# Mutating a minibinder against a bacterial nuclease domain protein

The target is a bacterial Phage-Barnase-EndoU-ColicinE5/D-RelE like nuclease 2 domain-containing protein.

Target sequence: MQTFPCPYLNGDVELTDEREAHIAQTHPDLLPEYLPQVKQTLADPDQVRRSIRMSGARIFYRWFDDVRQGKYVVVVVVSETAPAERNWIITAYVTRRLINGEMEWQKN

Starting minibinder, our first template: QETFRQRFAKIASRLFEKPLTESAAKAFDELFKKYQKLKKEGASEKEMSKALDEMEKFVDKYIKEDENQ

Structure prediction before any mutation:
């Protein structure tokens, strides 16, 4: 299991081996090659949105010119408070457009 | 061996890459809130499985309708 710093959430975000394998299988255009960009997206996002479909989940977006000739990397994080505080990646993918969630924060 | 969190993740992640209407998103969120409440209350394995079954049925229906247009 890997963890990534996320200043926005004031803590670390977990990527379990099961979730990493799932994302690599369903989104081979992202993992394993762009794992550094997943880390960068959590560390320094361009925008964070609140999920409408899962209250308390957040969607982190960052644009990379060199990912698939220019795409957003999207990282969806579930935050749990019981029995302990945990933030974990449920999925990640690449997209050209920001379509999910309501804007909560953006850089600049 | 599959935990409830792993099963939940498999169900919910099938929708995140797809656009949902606001109505569909809110409907799924109600099922998610029910699941979270049961988890916080320490509900039985049967109740937890039933809540996950409801979410899975929602996702299966939504994806099937989207594919058929």
């Amino acid at each position: 299991m890997q963890t990534f710093p996320c200043p926005y959430l004031n803590g670390d975000v977990e990527l379990t081996d099961e979730r990493e394998a799932h994302i690599a299988q369903t989104h081979p255009d992202l993992l394993p090659e762009y794992l550094p960009q997943v880390k960068q997206t959590l560390a320094d996002p361009d925008q964070v949105r609140r999920s409408i479909r899962m209250s308390g989940a957040r969607i982190f977006y960052r644009w990379f010119d060199d990912v698939r000739q220019g795409k957003y990397v999207v990282v969806v994080v579930v935050s749990e408070t019981a029995p302990a505080e945990r933030n974990w990646i449920i999925t990640a993918y690449v997209t050209r457009r920001l379509i999910n969630g309501e804007m909560e924060w953006q850089k600049n | 061996q599959e935990t409830f969190r792993q099963r939940f993740a498999k169900i919910a992640s099938r929708l995140f890459e797809k656009p949902l209407t606001e109505s569909a998103a809110k409907a799924f969120d109600e099922l998610f809130k029910k699941y979270q409440k049961l988890k916080k209350e320490g509900a039985s394995e049967k109740e937890m499985s039933k809540a996950l079954d409801e979410m899975e049925k929602f996702v299966d229906k939504y994806i099937k309708e989207d594919e058929n247009q």

Every structure and binding outcome here comes from prediction, not from measurement.

## Does the mutant with A to L at position 9, E to Q at 17 and D to V at 29 enhance binding?

Result: No, it is predicted to reduce binding sharply.

In the template, A9 on the first helix nestles against target R19, W88 and I90. Loop residue E17 hydrogen-bonds to target H27 and T91, and D29 on the second helix bonds to target R53 and S55. The mutant cannot be placed reliably on the target, so the damage cannot be traced to any one mutation.

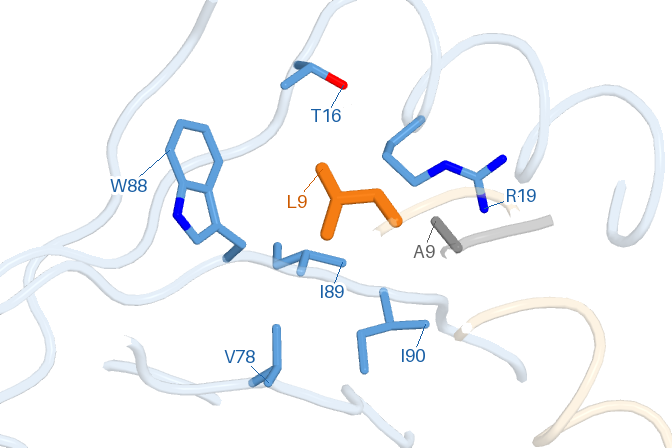
A to L at position 9, with the old side chain gray, the new one orange, and target residues including R19, W88 and I90 blue. The close-ups each come from a single predicted structure, whose polar contacts are dashed; the text follows the consensus of the predictions, so the two can differ.

## What do A to Y at position 9 and F to Q at 32 mean for binding?

Result: Predicted binding becomes much weaker.

Y9 keeps alanine's neighbors, and Q32 on the second helix still meets target M54. However, binder F8 loses target W88, and binder F16 loses target T91. The bulky tyrosine may wedge the surfaces apart, and polar glutamine may suit methionine less well than phenylalanine does.

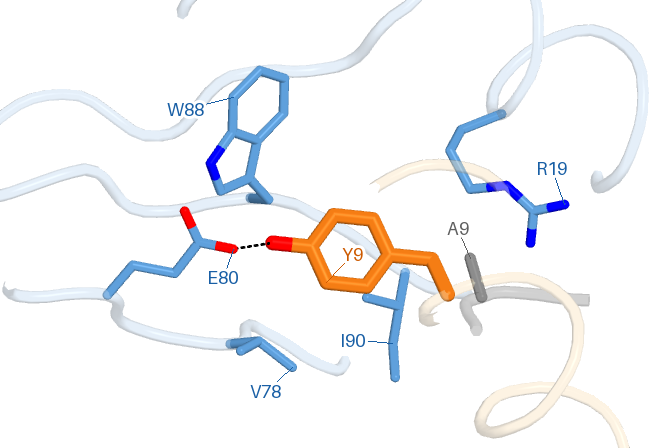
A to Y at position 9, with target R19, W88 and I90.

## Are K to D at position 18 and D to R at 29 an improvement?

Result: No, they are a large predicted regression.

Both positions lose their backbone hydrogen bonds to target R53. R29 reaches the backbone of target I52 but gives up aspartate's bonds to target S55. Placing a positive charge beside the target's arginine probably adds to the cost.

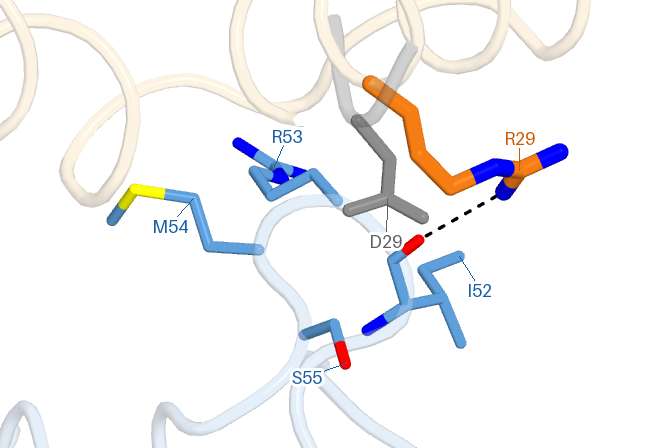
D to R at position 29, with target I52, R53, M54 and S55.

## Does the mutant with E to N at position 17 and D to A at 29 enhance binding?

Result: No, it reduces predicted binding.

The shorter N17 only grazes target H27, losing the hydrogen bonds to it and to target T91. A29 still leans on target R53, but its methyl group cannot bond to target S55. Either loss could explain the decline.

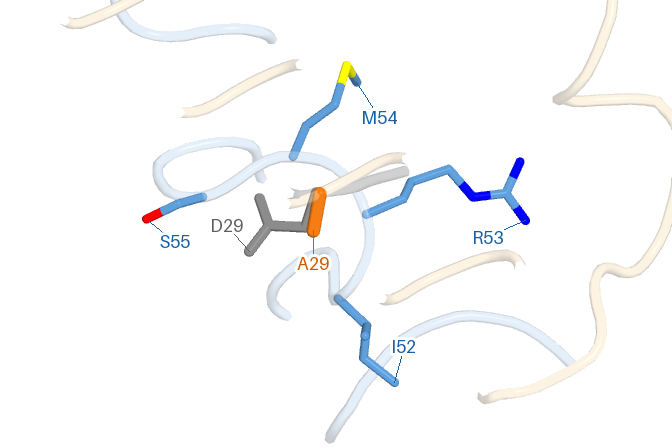
D to A at position 29, with target I52, R53, M54 and S55.

## How do Q to R at position 6, F to L at 16 and F to I at 32 affect binding?

Result: Predicted binding is essentially unchanged, and the template stays.

R6 on the first helix makes fuller contact with target E18. In the loop, L16 keeps target R53, M54 and T91 while trading V76 for I90, and I32 still covers target M54. These hydrophobic swaps seem tolerable, although gains and losses could be cancelling.

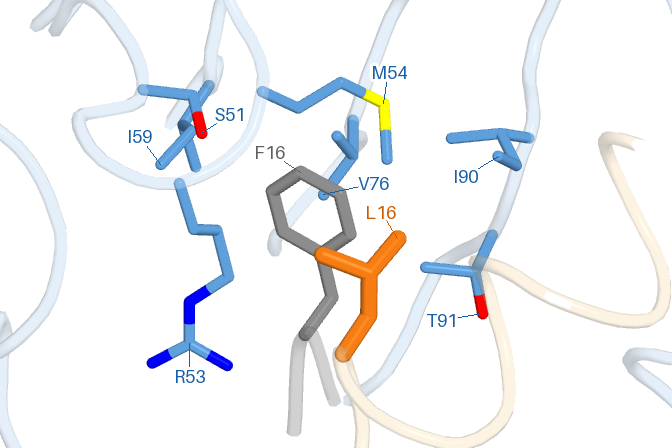
F to L at position 16, with target R53, M54, V76, I90 and T91.

## Are R to W at position 5 and A to M at 9 an improvement?

Result: No, they are a predicted regression.

On the first helix, W5 removes a positive charge near target R86 and lies against target V78, E80 and W88. M9 loses target I90, and binder F8 again parts from target W88. The longer side chain at position 9 may be displacing the helix.

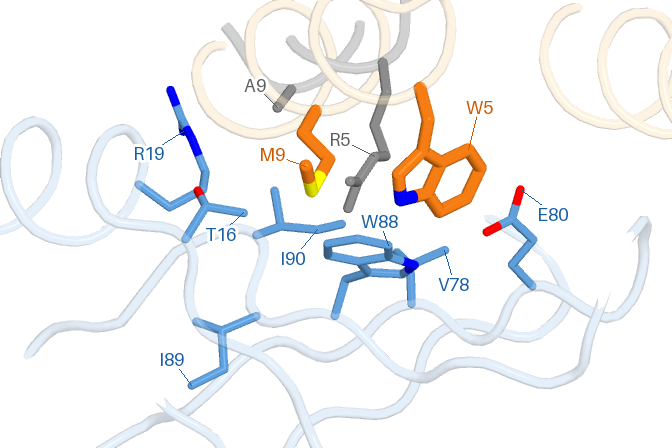
R to W at position 5 and A to M at 9, with target R19, V78, E80, W88 and I90.

## Does the mutant with Q to E at position 6 and A to E at 25 enhance binding?

Result: Yes, it enhances predicted binding and becomes the template.

E25 on the second helix keeps alanine's contacts with target I52 and R53 and adds a salt bridge to that arginine. E6 settles against target E18, which glutamine only brushes, despite their matching charges. The salt bridge looks the likelier benefit, but this mutant cannot separate the two.

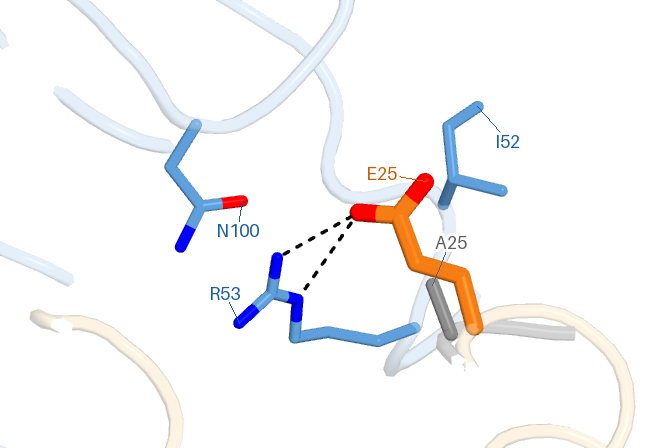
A to E at position 25, with target I52, R53 and N100.

## What consequence do P to V at position 19 and K to L at 39 have for binding?

Result: Predicted binding becomes stronger, and both mutations carry forward.

V19 in the loop, like the proline, hardly reaches the target, while L39 on the second helix gives up a salt bridge to target E80. Neither change explains the gain. It may be indirect, since binder F8 now meets target V78 and binder F16 meets target I59.

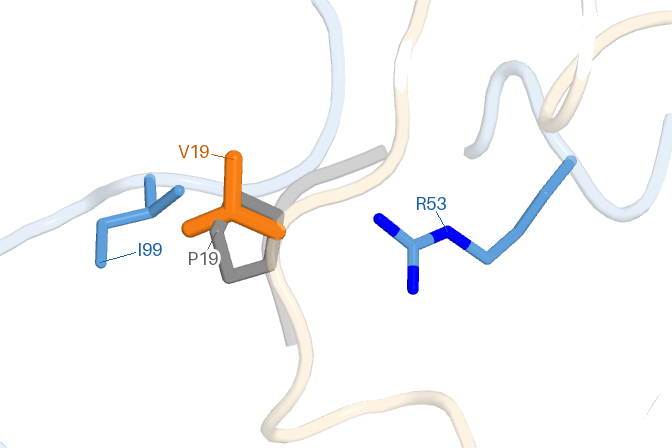
P to V at position 19, with target R53 and I99.

## Are R to E at position 5, K to Y at 10 and E to W at 17 an improvement?

Result: No, the prediction is a regression.

In this template, R5 pairs with target E80 while sitting near the like-charged target R86. E5 simply reverses the attraction and repulsion. Y10 loosens the first helix's contact with target H22, and W17 rests on target H27 and Y93 without glutamate's hydrogen bond to H27, a plausible cost.

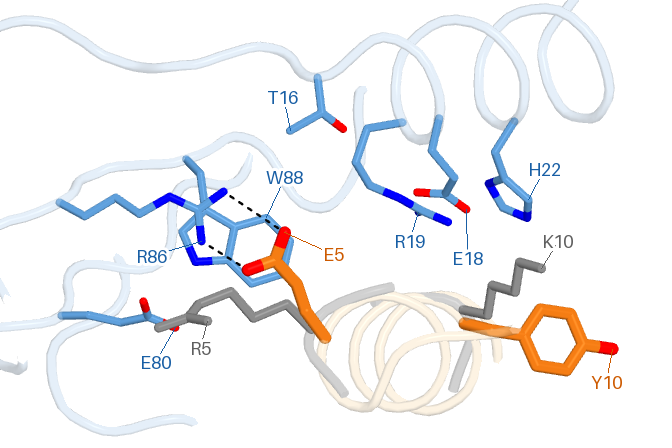
R to E at position 5 and K to Y at 10, with target R19, H22, E80, R86 and W88.

## Does F to P at position 16 enhance binding?

Result: Yes, it is predicted to enhance binding, and it joins the template.

F16 touches target R53, M54, I59, V76 and I90, and its backbone bonds to target Y93 and N100. Proline trades all this for a backbone hydrogen bond to target R53, while binder S13 gains a bond to target R19. Proline restricts the backbone, so it may favor a loop shape that seats the first helix better.

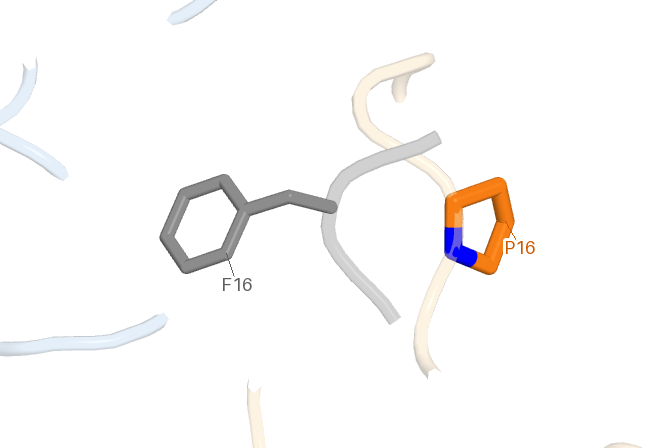
F to P at position 16, with the old binder overlaid on the new pose and no target residue near enough to draw.

## What consequence does E to K at position 25 have for binding?

Result: Binding is predicted to become weaker.

K25 still lies against target R53 and also touches target I52, but the salt bridge is gone and two positive side chains now meet. As a lone mutation, this supports the idea that glutamate's negative charge is what helps here.

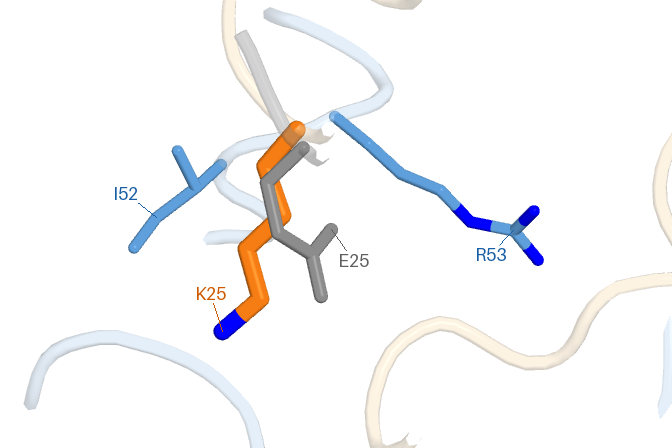
E to K at position 25, with target I52 and R53.

## Is F to R at position 28 an improvement?

Result: No, it is a severe predicted regression.

F28 on the second helix rests against target R53, and aromatic rings make good partners for arginine. The mutant yields no trustworthy complex to inspect. R28 may repel the target's arginine or disturb the binder's own hydrophobic packing.

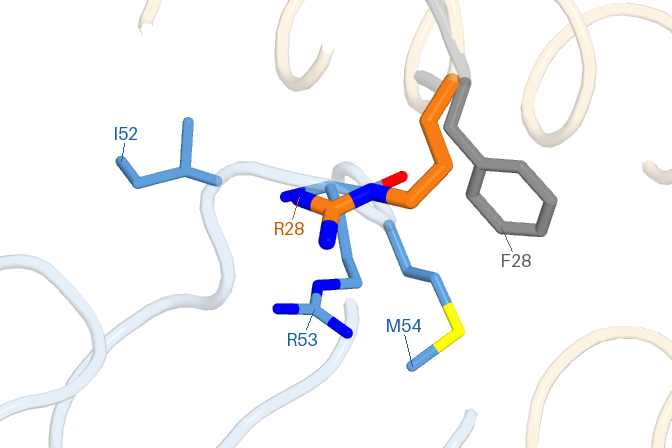
F to R at position 28, overlaid on the template's pose, with target I52, R53 and M54.

## Does the mutant with E to L at position 6, F to Y at 8 and A to W at 9 enhance binding?

Result: No, it greatly reduces predicted binding.

The template's E6 touches target E18, while F8 and A9 share target W88 and I90. No reliable binding arrangement emerges for the mutant. Tryptophan probably overfills alanine's space, and tyrosine's hydroxyl may be unwelcome on this hydrophobic patch.

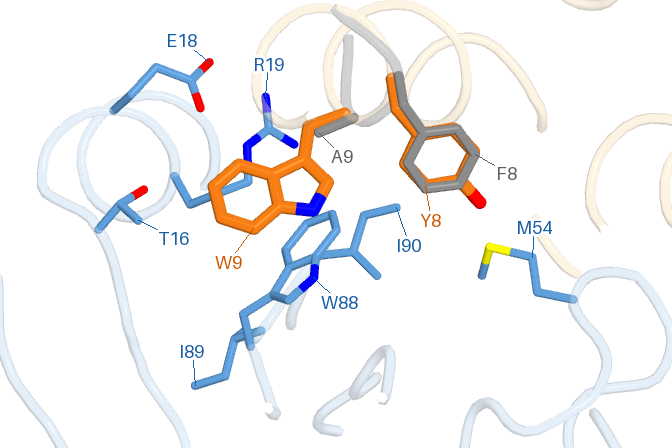
A to W at position 9 and F to Y at 8, overlaid on the template's pose, with target R19, M54, W88 and I90.

## How do Q to I at position 1, R to F at 5 and V to Q at 19 affect binding?

Result: Modelled binding becomes far weaker.

The binder docks differently. F5 touches target V78 and E80 but loses the E80 salt bridge and the contacts with target R86 and W88. Q19 leaves target N100, and position 1 has little contact either way. Arginine at position 5 may help fix the binder's orientation.

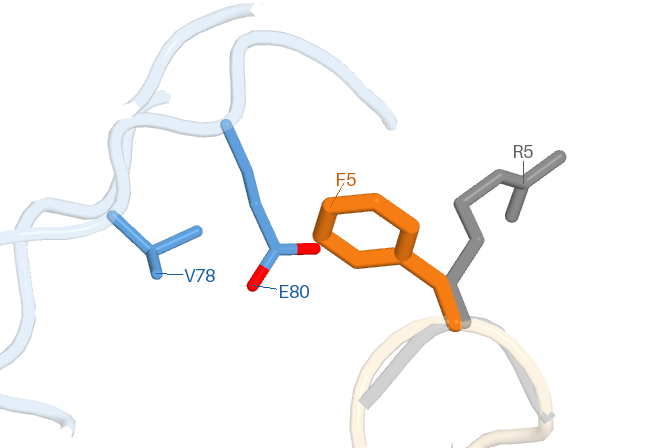
R to F at position 5, with the old binder overlaid on the new pose beside target V78 and E80.

## Are A to W at position 12, V to P at 19 and K to G at 40 an improvement?

Result: Yes, they are a predicted improvement, and all three enter the template.

On the first helix, A12 scarcely reaches target I90, whereas W12 spreads across target R53, M54, I90 and T91. It may fill room vacated by the binder's former F16. The restored P19 touches target I99 and N100, and G40 loosens the second helix's contact with target A82. Tryptophan is the most visible gain, though its effect is not isolated.

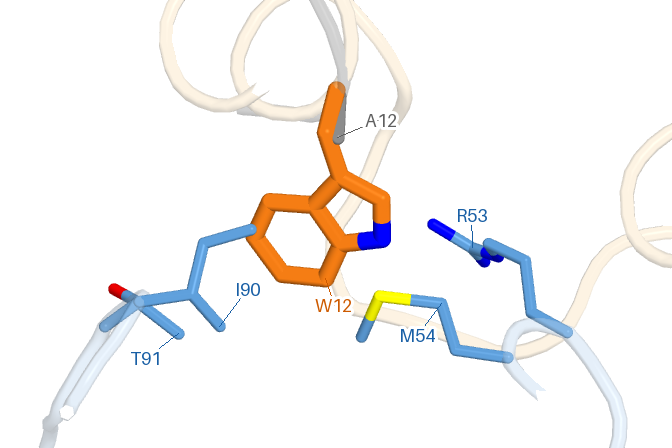
A to W at position 12, with target R53, M54, I90 and T91.

## Does the mutant with L to S at position 15 and E to D at 17 enhance binding?

Result: No, predicted binding falls steeply.

S15 loses most of leucine's contact with target R53. D17 keeps the charge and a backbone bond to target N100, but loses target H27, T91 and Y93. Aspartate is one carbon shorter than glutamate, which suggests that reach matters in this loop.

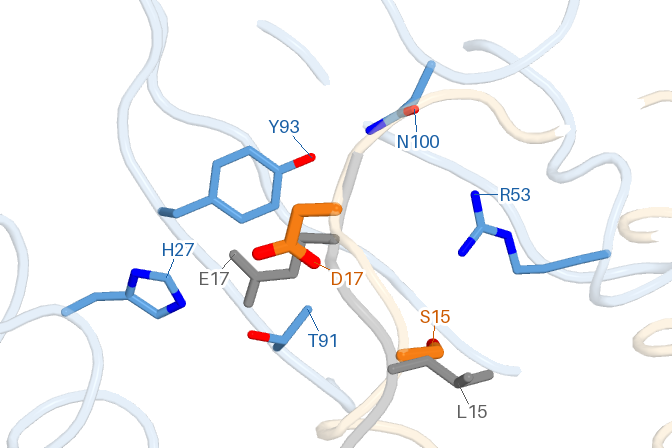
E to D at position 17 and L to S at 15, with target H27, R53, T91, Y93 and N100.

## What do A to Y at position 9, P to K at 19 and E to W at 25 mean for binding?

Result: Binding is expected to become much weaker.

Y9 loses target I90, K19 lets go of target I99 and N100, and W25 touches target R53 without a salt bridge. Binder W12 and L15 also slip off that arginine, so the harm probably has several sources.

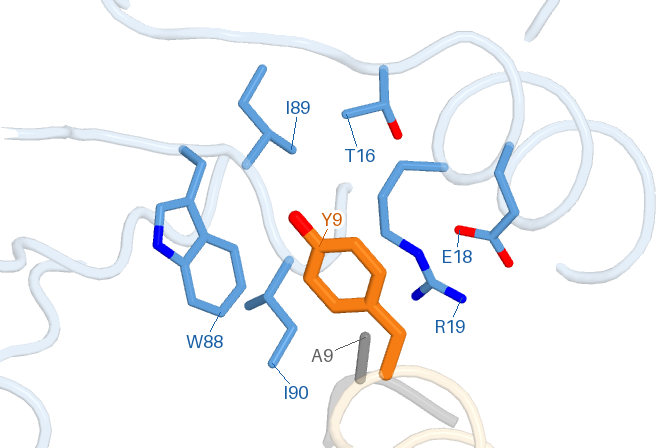
A to Y at position 9, with target E18, R19, W88 and I90.

## The best design and what this target wants

The best design is the template that gains W12, and it is predicted to bind far better than the start, with a confidently modelled interface. It carries Q to E at position 6, A to W at 12, F to P at 16, A to E at 25, K to L at 39 and K to G at 40.

Final sequence: QETFRERFAKIWSRLPEKPLTESAEKAFDELFKKYQKLLGEGASEKEMSKALDEMEKFVDKYIKEDENQ

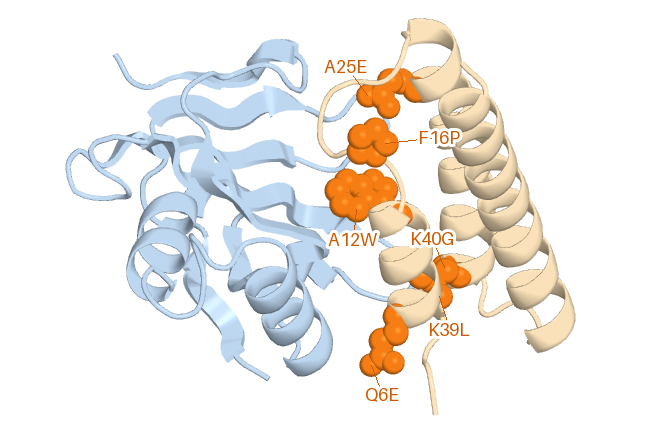
The final complex, with the target pale blue, the binder pale orange and side chains that differ from the start as orange spheres.

The predictions favor a binder that surrounds target R53, with a negative charge at position 25, an aromatic ring at 28, leucine at 15 and backbone hydrogen bonds from P16 and K18. Single mutations give the clearest support to P16, E25 and F28. Every mutant with a positive charge at 25, 28 or 29 fares worse.

Over the target's hydrophobic patch of M54, W88 and I90, the favored arrangement is large aromatics at binder positions 8 and 12, a hydrophobic residue at 32 and a small alanine at 9. Larger residues at 9 appear only in losing mutants, though always alongside other mutations.

Around that patch, the predictions favor keeping binder R5 for target E80, binder E17 for target H27 and T91, and binder D29 for target S55. This evidence also comes from combined mutations, but it argues against shortening these side chains or removing their charges.